The site on this target, a nucleotidyltransferase domain-containing protein from the Terrabacteria group, poses a mixed chemical problem. Acidic side chains project from a helix, an adjoining loop offers a leucine and a proline among exposed backbone groups, and charges of both signs lie around the edge. A binder has to cover the nonpolar parts while replacing the hydrogen bonds that the polar parts would otherwise make with water.

Target sequence: MDTYGLREEVTAFIVDQARECGIAKVVLFGSRASGRFSEKSDIDLAVYGASFDRYIGILDESCPTLLTFDFVDMSQEVGEGLRERIAQEGVVLYEVCEL

Starting minibinder, 68 residues: VLRREVIKFMRKNPKDYPKLARFLKKQAKKMPASEQELFLIEMSKYANSPDIKIVMARLMEALKLENQ

Predicted starting complex, target first:
Amino acid sequence: MDTYGLREEVTAFIVDQARECGIAKVVLFGSRASGRFSEKSDIDLAVYGASFDRYIGILDESCPTLLTFDFVDMSQEVGEGLRERIAQEGVVLYEVCEL
Amino acid sequence: VLRREVIKFMRKNPKDYPKLARFLKKQAKKMPASEQELFLIEMSKYANSPDIKIVMARLMEALKLENQ
Repeated sequence: MDTYGLREEVTAFIVDQARECGIAKVVLFGSRASGRFSEKSDIDLAVYGASFDRYIGILDESCPTLLTFDFVDMSQEVGEGLRERIAQEGVVLYEVCEL
Repeated sequence: VLRREVIKFMRKNPKDYPKLARFLKKQAKKMPASEQELFLIEMSKYANSPDIKIVMARLMEALKLENQ
């Protein structure tokens, strides 16, 4: 599976905390999702659902990486171009199921 | 100079540890990997609270993992 340049521990933390916070969906987008990244590129995440501020704070403070995050709150108004790009190029890292 | 930037940041953003961690990561990103450990060690010496020391420890651990 493509790791998009992220260590497994980093991806697991992103997913586990999304579940713990009740996030609806997390989508990796930007340079990492499109394959145009360097090792030091930011981690661009589109975040769907409530608890956005709590979730991003936990990631910024505690995720085991020196990489920085760039978050988009998809529960707020998002530019049409950005929304379309996330939908077309994004890689879903986490999505709550009907479980 | 860089120490003073951190102190100014903490005064502007008291107890906002997510923002502190983000700020420190951005500063470390500006330097080669060989200097990042020394930067974090030096900054941890000026941490004056347990919460800041925890942030610093997490960043140092992340550095070690990412340099493997």

All structures and changes in binding described here come from a computer model's assessment of predicted interfaces, and none is measured. The binder meets the target through its second and fourth helices. Each step makes one or two substitutions in the parent sequence, meaning the best design so far, and is judged against it.

## Step 1: Position 18

The first substitution is P to N at position 18, in helix 2, where the proline rests against target G57 and E61. It is expected to reduce affinity, and the parent sequence is kept. The variant has no reliably predicted binding pose, so its contacts are unknown. A polar amide may be a poor replacement for a compact ring lying close to the target's helix.

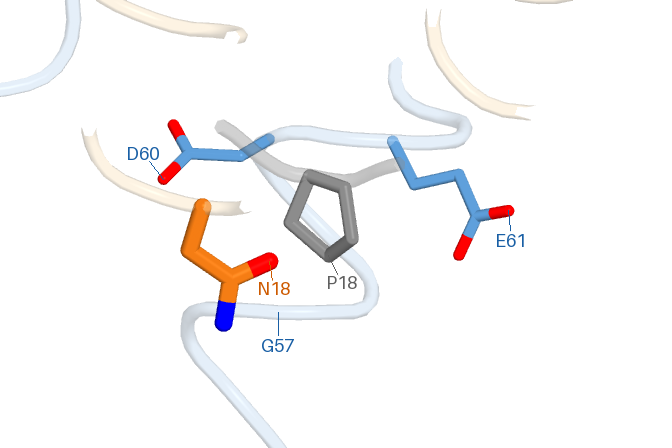
P to N at position 18 beside target G57, D60 and E61, with the old side chain gray, the new one orange and target residues blue. These views use one predicted model apiece and draw its polar contacts as dashes; the description keeps to bonds found in a majority of the models.

## Step 2: Positions 58 and 62

Helix 4 receives R to K at position 58 and A to L at position 62. Binder R58 forms a salt bridge with target E61 and a hydrogen bond with target S62, while binder A62 nestles against the target loop at P64, T65 and L66. The pair comes out behind in the prediction and is dropped. No dependable placement emerges; lysine's narrower hydrogen-bonding options or leucine's bulk could be responsible.

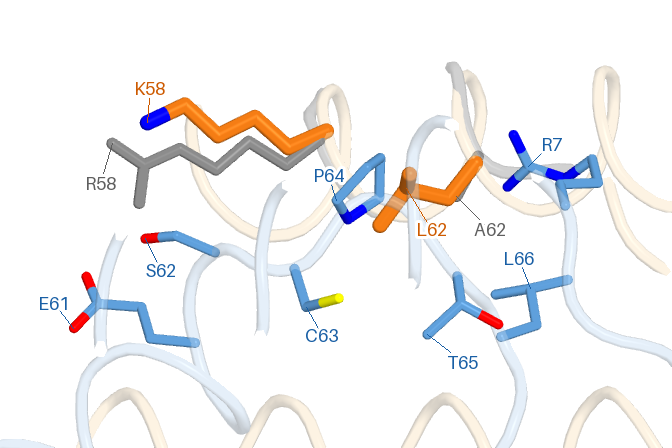
R to K at position 58 and A to L at position 62, overlaid on the parent pose near target E61, S62 and P64 to L66.

## Step 3: Positions 62 and 66

This step combines A to T at position 62, facing the target loop, with E to M at position 66. Binder E66, a turn further along helix 4, pairs with target R7 and hydrogen-bonds to target T65 and the backbone of target L66. The modelled interface deteriorates, and neither substitution is kept. The new contacts are uncertain. Methionine cannot reproduce a carboxylate's polar bonds, though branched threonine may also crowd the loop.

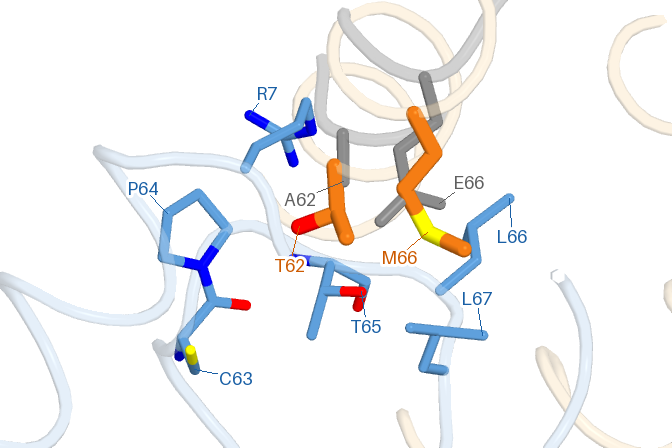
A to T at position 62 and E to M at position 66, overlaid on the parent pose near target R7 and P64 to L66.

## Step 4: Positions 25 and 59

Here the substitutions are K to F at position 25 and L to I at position 59. Binder K25, in helix 2, donates hydrogen bonds to the backbone of target D60 and T65 and lies against target L66 and T68. Binder L59, in helix 4, also touches target L66. Predicted affinity falls, leaving the parent sequence in place. Without a trustworthy pose the cause is open, but phenylalanine cannot donate those hydrogen bonds, and isoleucine reshapes a nonpolar contact.

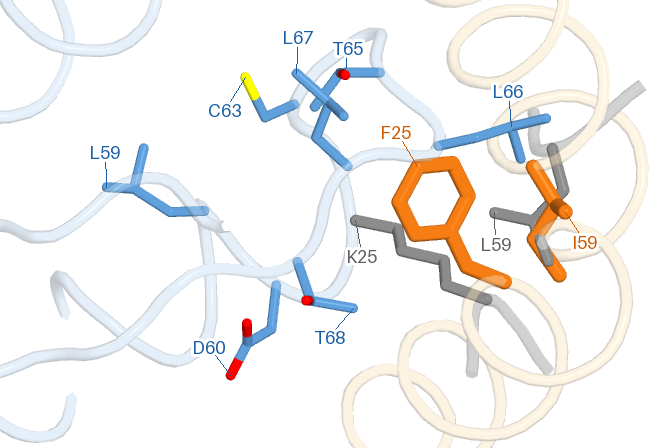
K to F at position 25 and L to I at position 59, overlaid on the parent pose near target D60, T65, L66 and T68.

## Step 5: Positions 18 and 66

P to D at position 18 accompanies E to F at position 66, replacing the ring against target G57 and the partner of target R7. The prediction puts this variant behind and cannot place it securely, so it is set aside. Aspartate may be repelled by target D60 and E61, while phenylalanine cannot form a salt bridge. Either could account for the result.

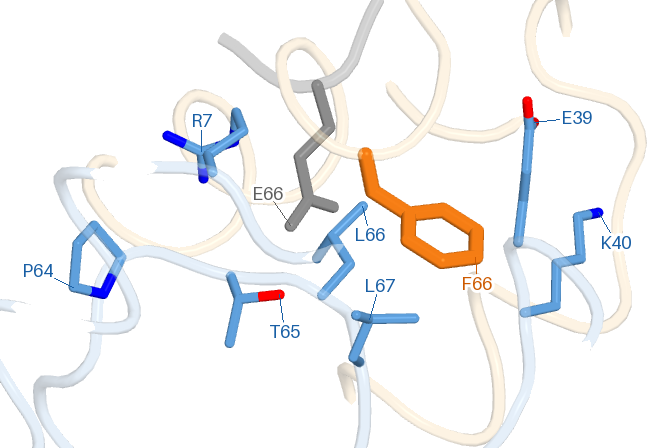
E to F at position 66, overlaid on the parent pose near target R7, K40, T65 and L66.

## Step 6: Position 62

A to R at position 62 exchanges the methyl group against target P64, T65 and L66 for a long, charged side chain. This is expected to reduce affinity and is not carried forward. The bound arrangement is unresolved, but with a single substitution the inference is more direct: the space against the loop probably does not accommodate arginine's size or charge.

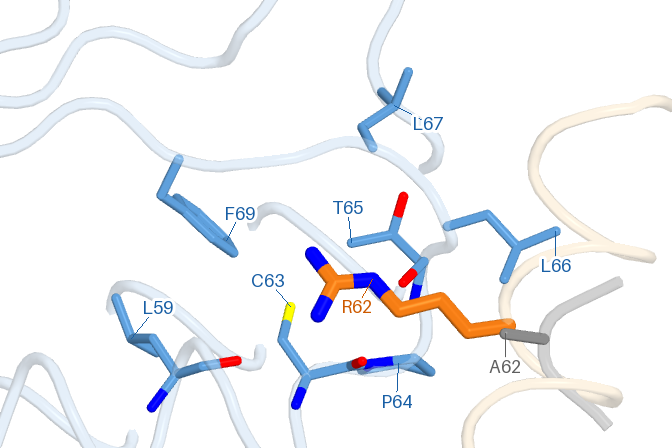
A to R at position 62, overlaid on the parent pose beside target C63 to L67.

## Step 7: Positions 18 and 62

Next come P to Q at position 18 and A to F at position 62. Both old residues are compact, the proline meeting target G57 and E61 and the alanine meeting the target loop. The modelled interface deteriorates, and the parent sequence stays. No clear pose is available. Larger side chains could hold either binder helix away from the target, though their effects cannot be separated here.

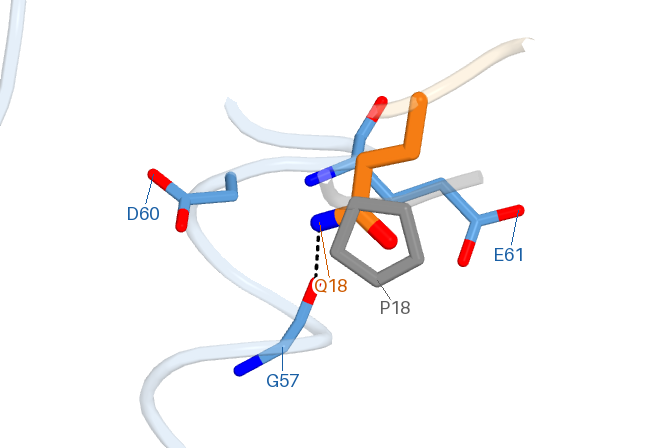
P to Q at position 18 beside target G57, D60 and E61.

## Step 8: Positions 22 and 62

R to K at position 22 is paired with A to L at position 62, opposite the target loop. From helix 2, binder R22 makes a salt bridge to target D60 and a hydrogen bond to the backbone of target F69. The variant comes out behind in the prediction, with uncertain contacts, and is discarded. Arginine's broad guanidinium group can span partners that lysine may struggle to reach together, but the leucine is an equally plausible cause.

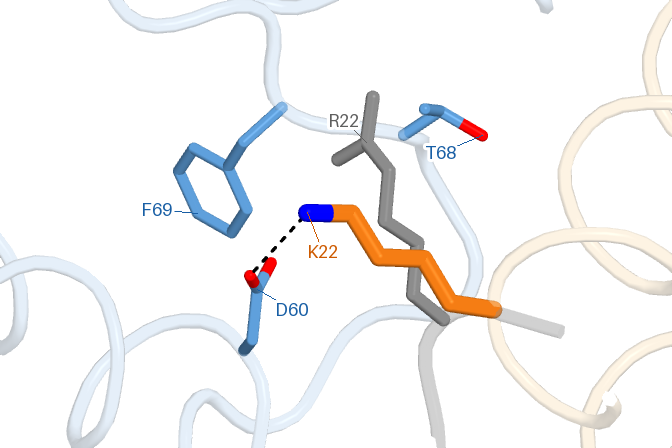
R to K at position 22 beside target D60, T68 and F69.

## Step 9: Position 62

A to M at position 62 puts a flexible, nonpolar chain where alanine touches target P64, T65 and L66. Affinity is expected to drop, so alanine remains. The model does not settle on a pose. Since uncharged methionine falls behind as arginine does, size is the simpler explanation for both.

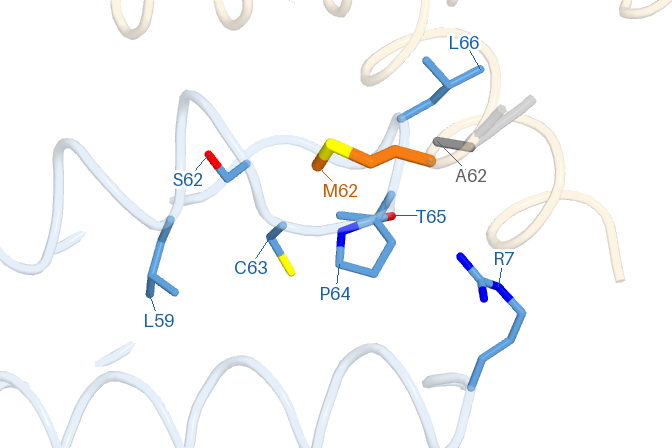
A to M at position 62, overlaid on the parent pose near target R7 and S62 to L66.

## Step 10: Positions 22 and 44

R to K at position 22 now comes with S to R at position 44. Binder R22 links target D60 and F69, whereas binder S44, in helix 3, has no consistent contact with the target. The modelled interface deteriorates, no reliable pose results, and both substitutions are dropped. Suspicion falls on the lysine because it lies at the interface, although an indirect effect from helix 3 cannot be excluded.

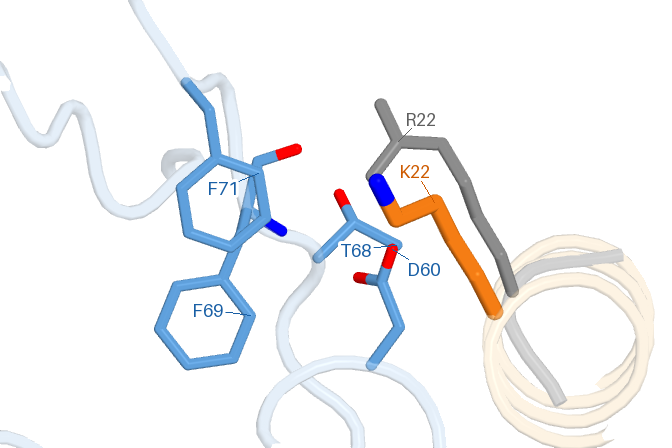
R to K at position 22, overlaid on the parent pose near target D60, T68, F69 and F71.

## Step 11: Positions 18 and 22

Neighbouring turns of helix 2 take P to Y at position 18 and R to V at position 22. Between them, the old residues contact target G57, D60, E61 and F69. This combination trails the parent sequence in the prediction and is not kept. Its geometry is uncertain, but valine cannot pair with an aspartate, and tyrosine may be too large for the proline's place.

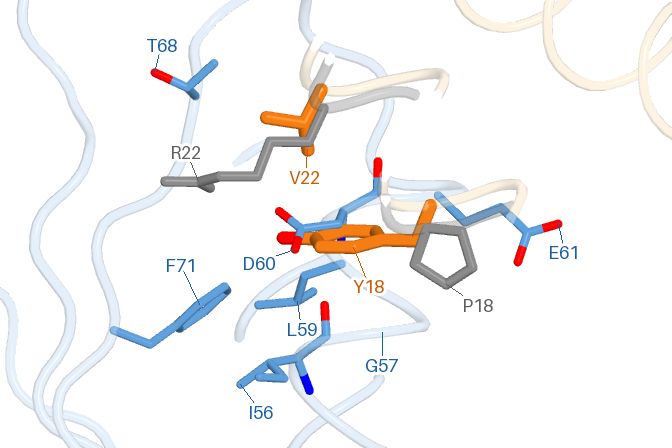
P to Y at position 18 and R to V at position 22, overlaid on the parent pose near target G57, D60 and E61.

## Step 12: Position 62

A to L at position 62 is now made alone, at the contact with target P64, T65 and L66. It is expected to reduce affinity, and the parent sequence stands. Although the contacts are unresolved, crowding would fit every replacement tried here. Leucine alone could therefore explain steps 2 and 8, which consequently say little about their lysines.

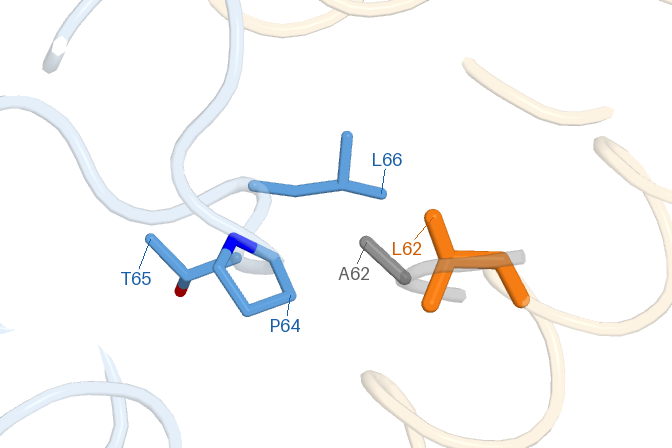
A to L at position 62 beside target P64, T65 and L66.

## Step 13: Position 18

P to H at position 18 offers target G57 and E61 an aromatic, polar ring in place of proline's saturated one. The variant comes out behind in the prediction and is set aside without a dependable pose. Taken with asparagine in step 1, this suggests that proline's compact shape or backbone constraint matters, a reading consistent with the paired substitutions too.

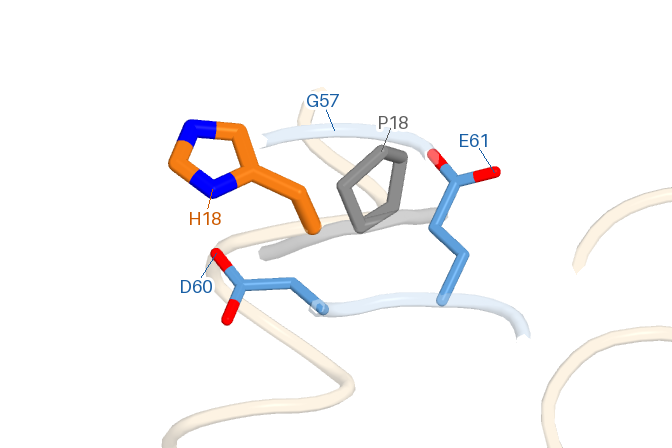
P to H at position 18 beside target G57, D60 and E61.

## Step 14: Position 66

With E to Y at position 66, the binder exchanges the glutamate that engages target R7, T65 and L66 for a phenol. The modelled interface deteriorates, so glutamate is retained. Tyrosine's contacts cannot be assigned. Like methionine and phenylalanine before it, it lacks a negative charge, which points to the salt bridge and accompanying hydrogen bonds as the likely loss.

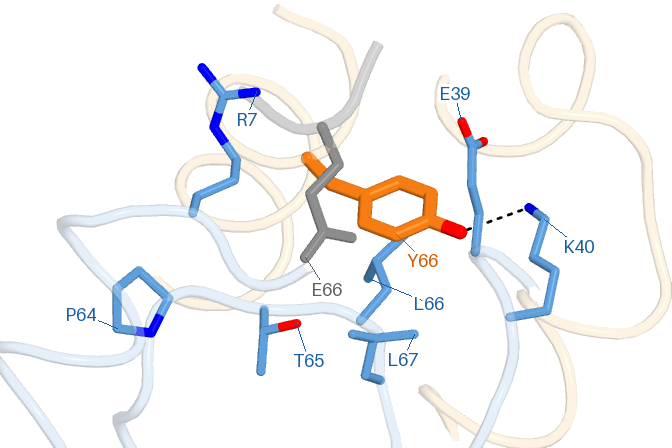
E to Y at position 66 beside target R7, K40, T65 and L66.

## Step 15: Position 22

R to Q at position 22 replaces the partner of target D60 and the F69 backbone with a shorter, neutral side chain. Lower affinity is predicted, and arginine stays. The pose is again uncertain. Glutamine can still donate hydrogen bonds, so the position probably depends on charge, reach or both.

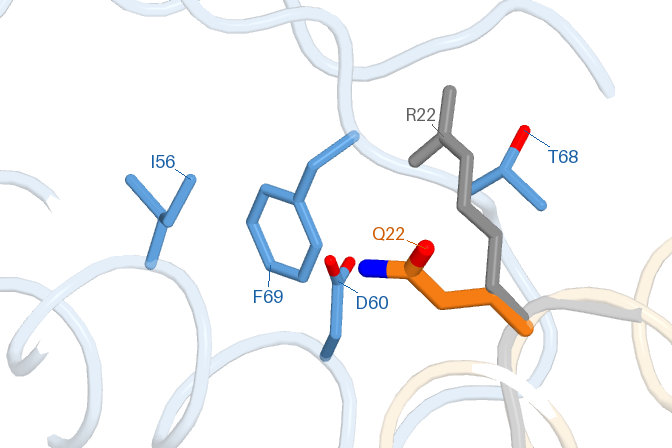
R to Q at position 22, overlaid on the parent pose near target D60, T68 and F69.

## Step 16: Position 17

The substitution is Y to R at position 17, in helix 2, where tyrosine leans on target E61. It is expected to enhance affinity greatly, and this variant becomes the parent sequence.

Binder R17 still lies against target E61 and now forms a salt bridge with it. Elsewhere, binder M31 gains a backbone hydrogen bond with target K40, while close packing is lost between binder K25 and target T68 and between binder E66 and target R7. Charge complementarity is the likely reason for the gain: arginine's long chain preserves the contact while its tip answers a negative charge that tyrosine cannot.

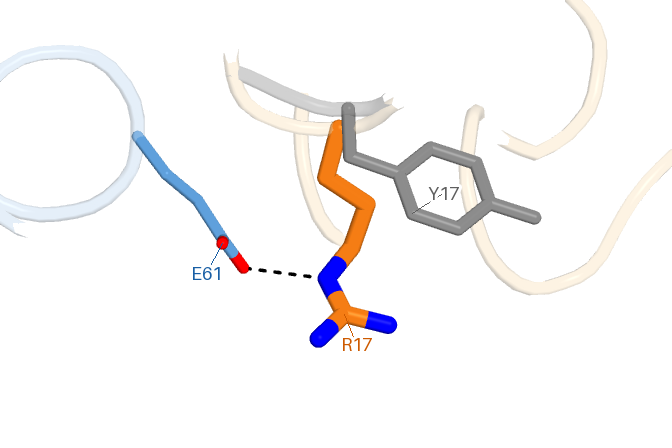
Y to R at position 17 beside target E61.

## Step 17: Position 32

P to D at position 32 alters a binder loop residue that only grazes target K40. Predicted affinity is essentially unchanged, and the parent sequence keeps its proline. The aspartate stays just as marginal, and binder K29 no longer rests against target K40. Opposite charges probably contribute little when they lie near each other in solvent without pairing closely.

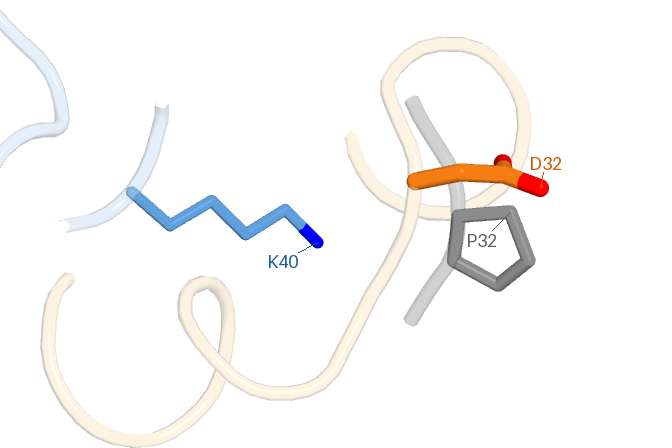
P to D at position 32 beside target K40.

## Step 18: Positions 32 and 63

P to D at position 32, at the fringe near target K40, is combined with L to H at position 63, where the helix 4 leucine touches target L66. The modelled interface improves, and both substitutions join R17 in the parent sequence.

Binder H63 keeps the contact with target L66, and binder D32 still only brushes target K40. Binder K29 loses its packing against target K40, as does binder E66 against target L66. Because the aspartate alone makes little difference, histidine probably supplies the gain, alone or in concert with it. The contacts do not explain why, though a partly polar ring might suit a partly exposed position.

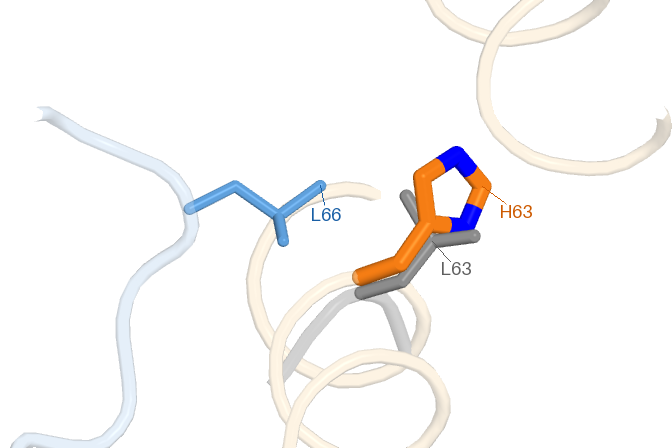
L to H at position 63 beside target L66.

## Step 19: Position 58

R to I at position 58 places a branched hydrocarbon in helix 4, where arginine forms a salt bridge with target E61 and a hydrogen bond with target S62. The variant comes out far behind in the prediction and is rejected. It has no credible pose, but isoleucine can make neither polar interaction. Binder R17 apparently cannot compensate, even though it engages the same glutamate.

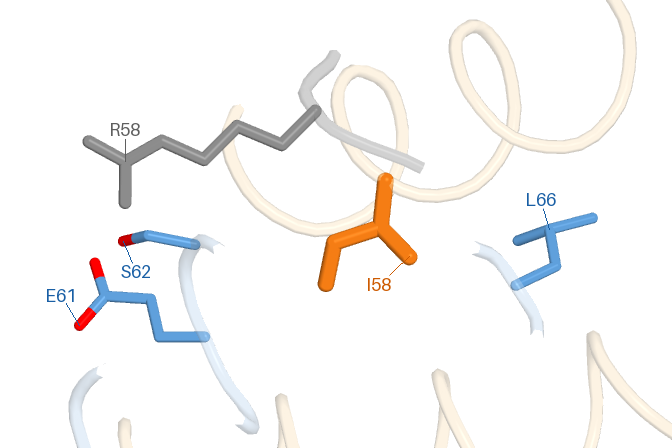
R to I at position 58, overlaid on the parent pose near target E61, S62 and L66.

## What the predictions favor

The best design overall comes from step 18 and carries Y to R at position 17, P to D at position 32 and L to H at position 63. Its interface is confidently modelled, and it comes out far ahead of the starting design in the prediction.

Final sequence: VLRREVIKFMRKNPKDRPKLARFLKKQAKKMDASEQELFLIEMSKYANSPDIKIVMARLMEAHKLENQ

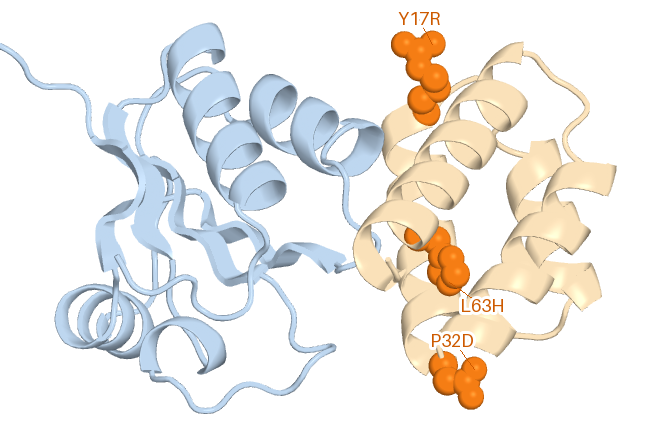
The whole final complex, with the target pale blue, the binder pale orange and side chains that differ from the start shown as orange spheres.

The predictions favor arginines facing the target's acidic helix: binder R17 and R58 at target E61, and binder R22 between target D60 and the F69 backbone. They also favor glutamate at binder position 66, pairing with target R7 and hydrogen-bonding to the loop. Binder K25 reaches the target backbone and binder K29 pairs with target D42, although neither lysine is tested alone.

Where the surfaces come close, compact residues are preferred, with binder P18 against target G57 and binder A62 against target P64 and T65. Binder L59 and H63 cover target L66, and histidine appears preferable to leucine at position 63, at least alongside binder D32. Position 32 itself accepts proline or aspartate.

The predictions argue against added bulk at binder position 62, polar or aromatic replacements for proline 18, and neutral residues at positions 22, 58 and 66. The binder they favor keeps its close contacts small and meets the target's charges with side chains long enough to pair with them directly.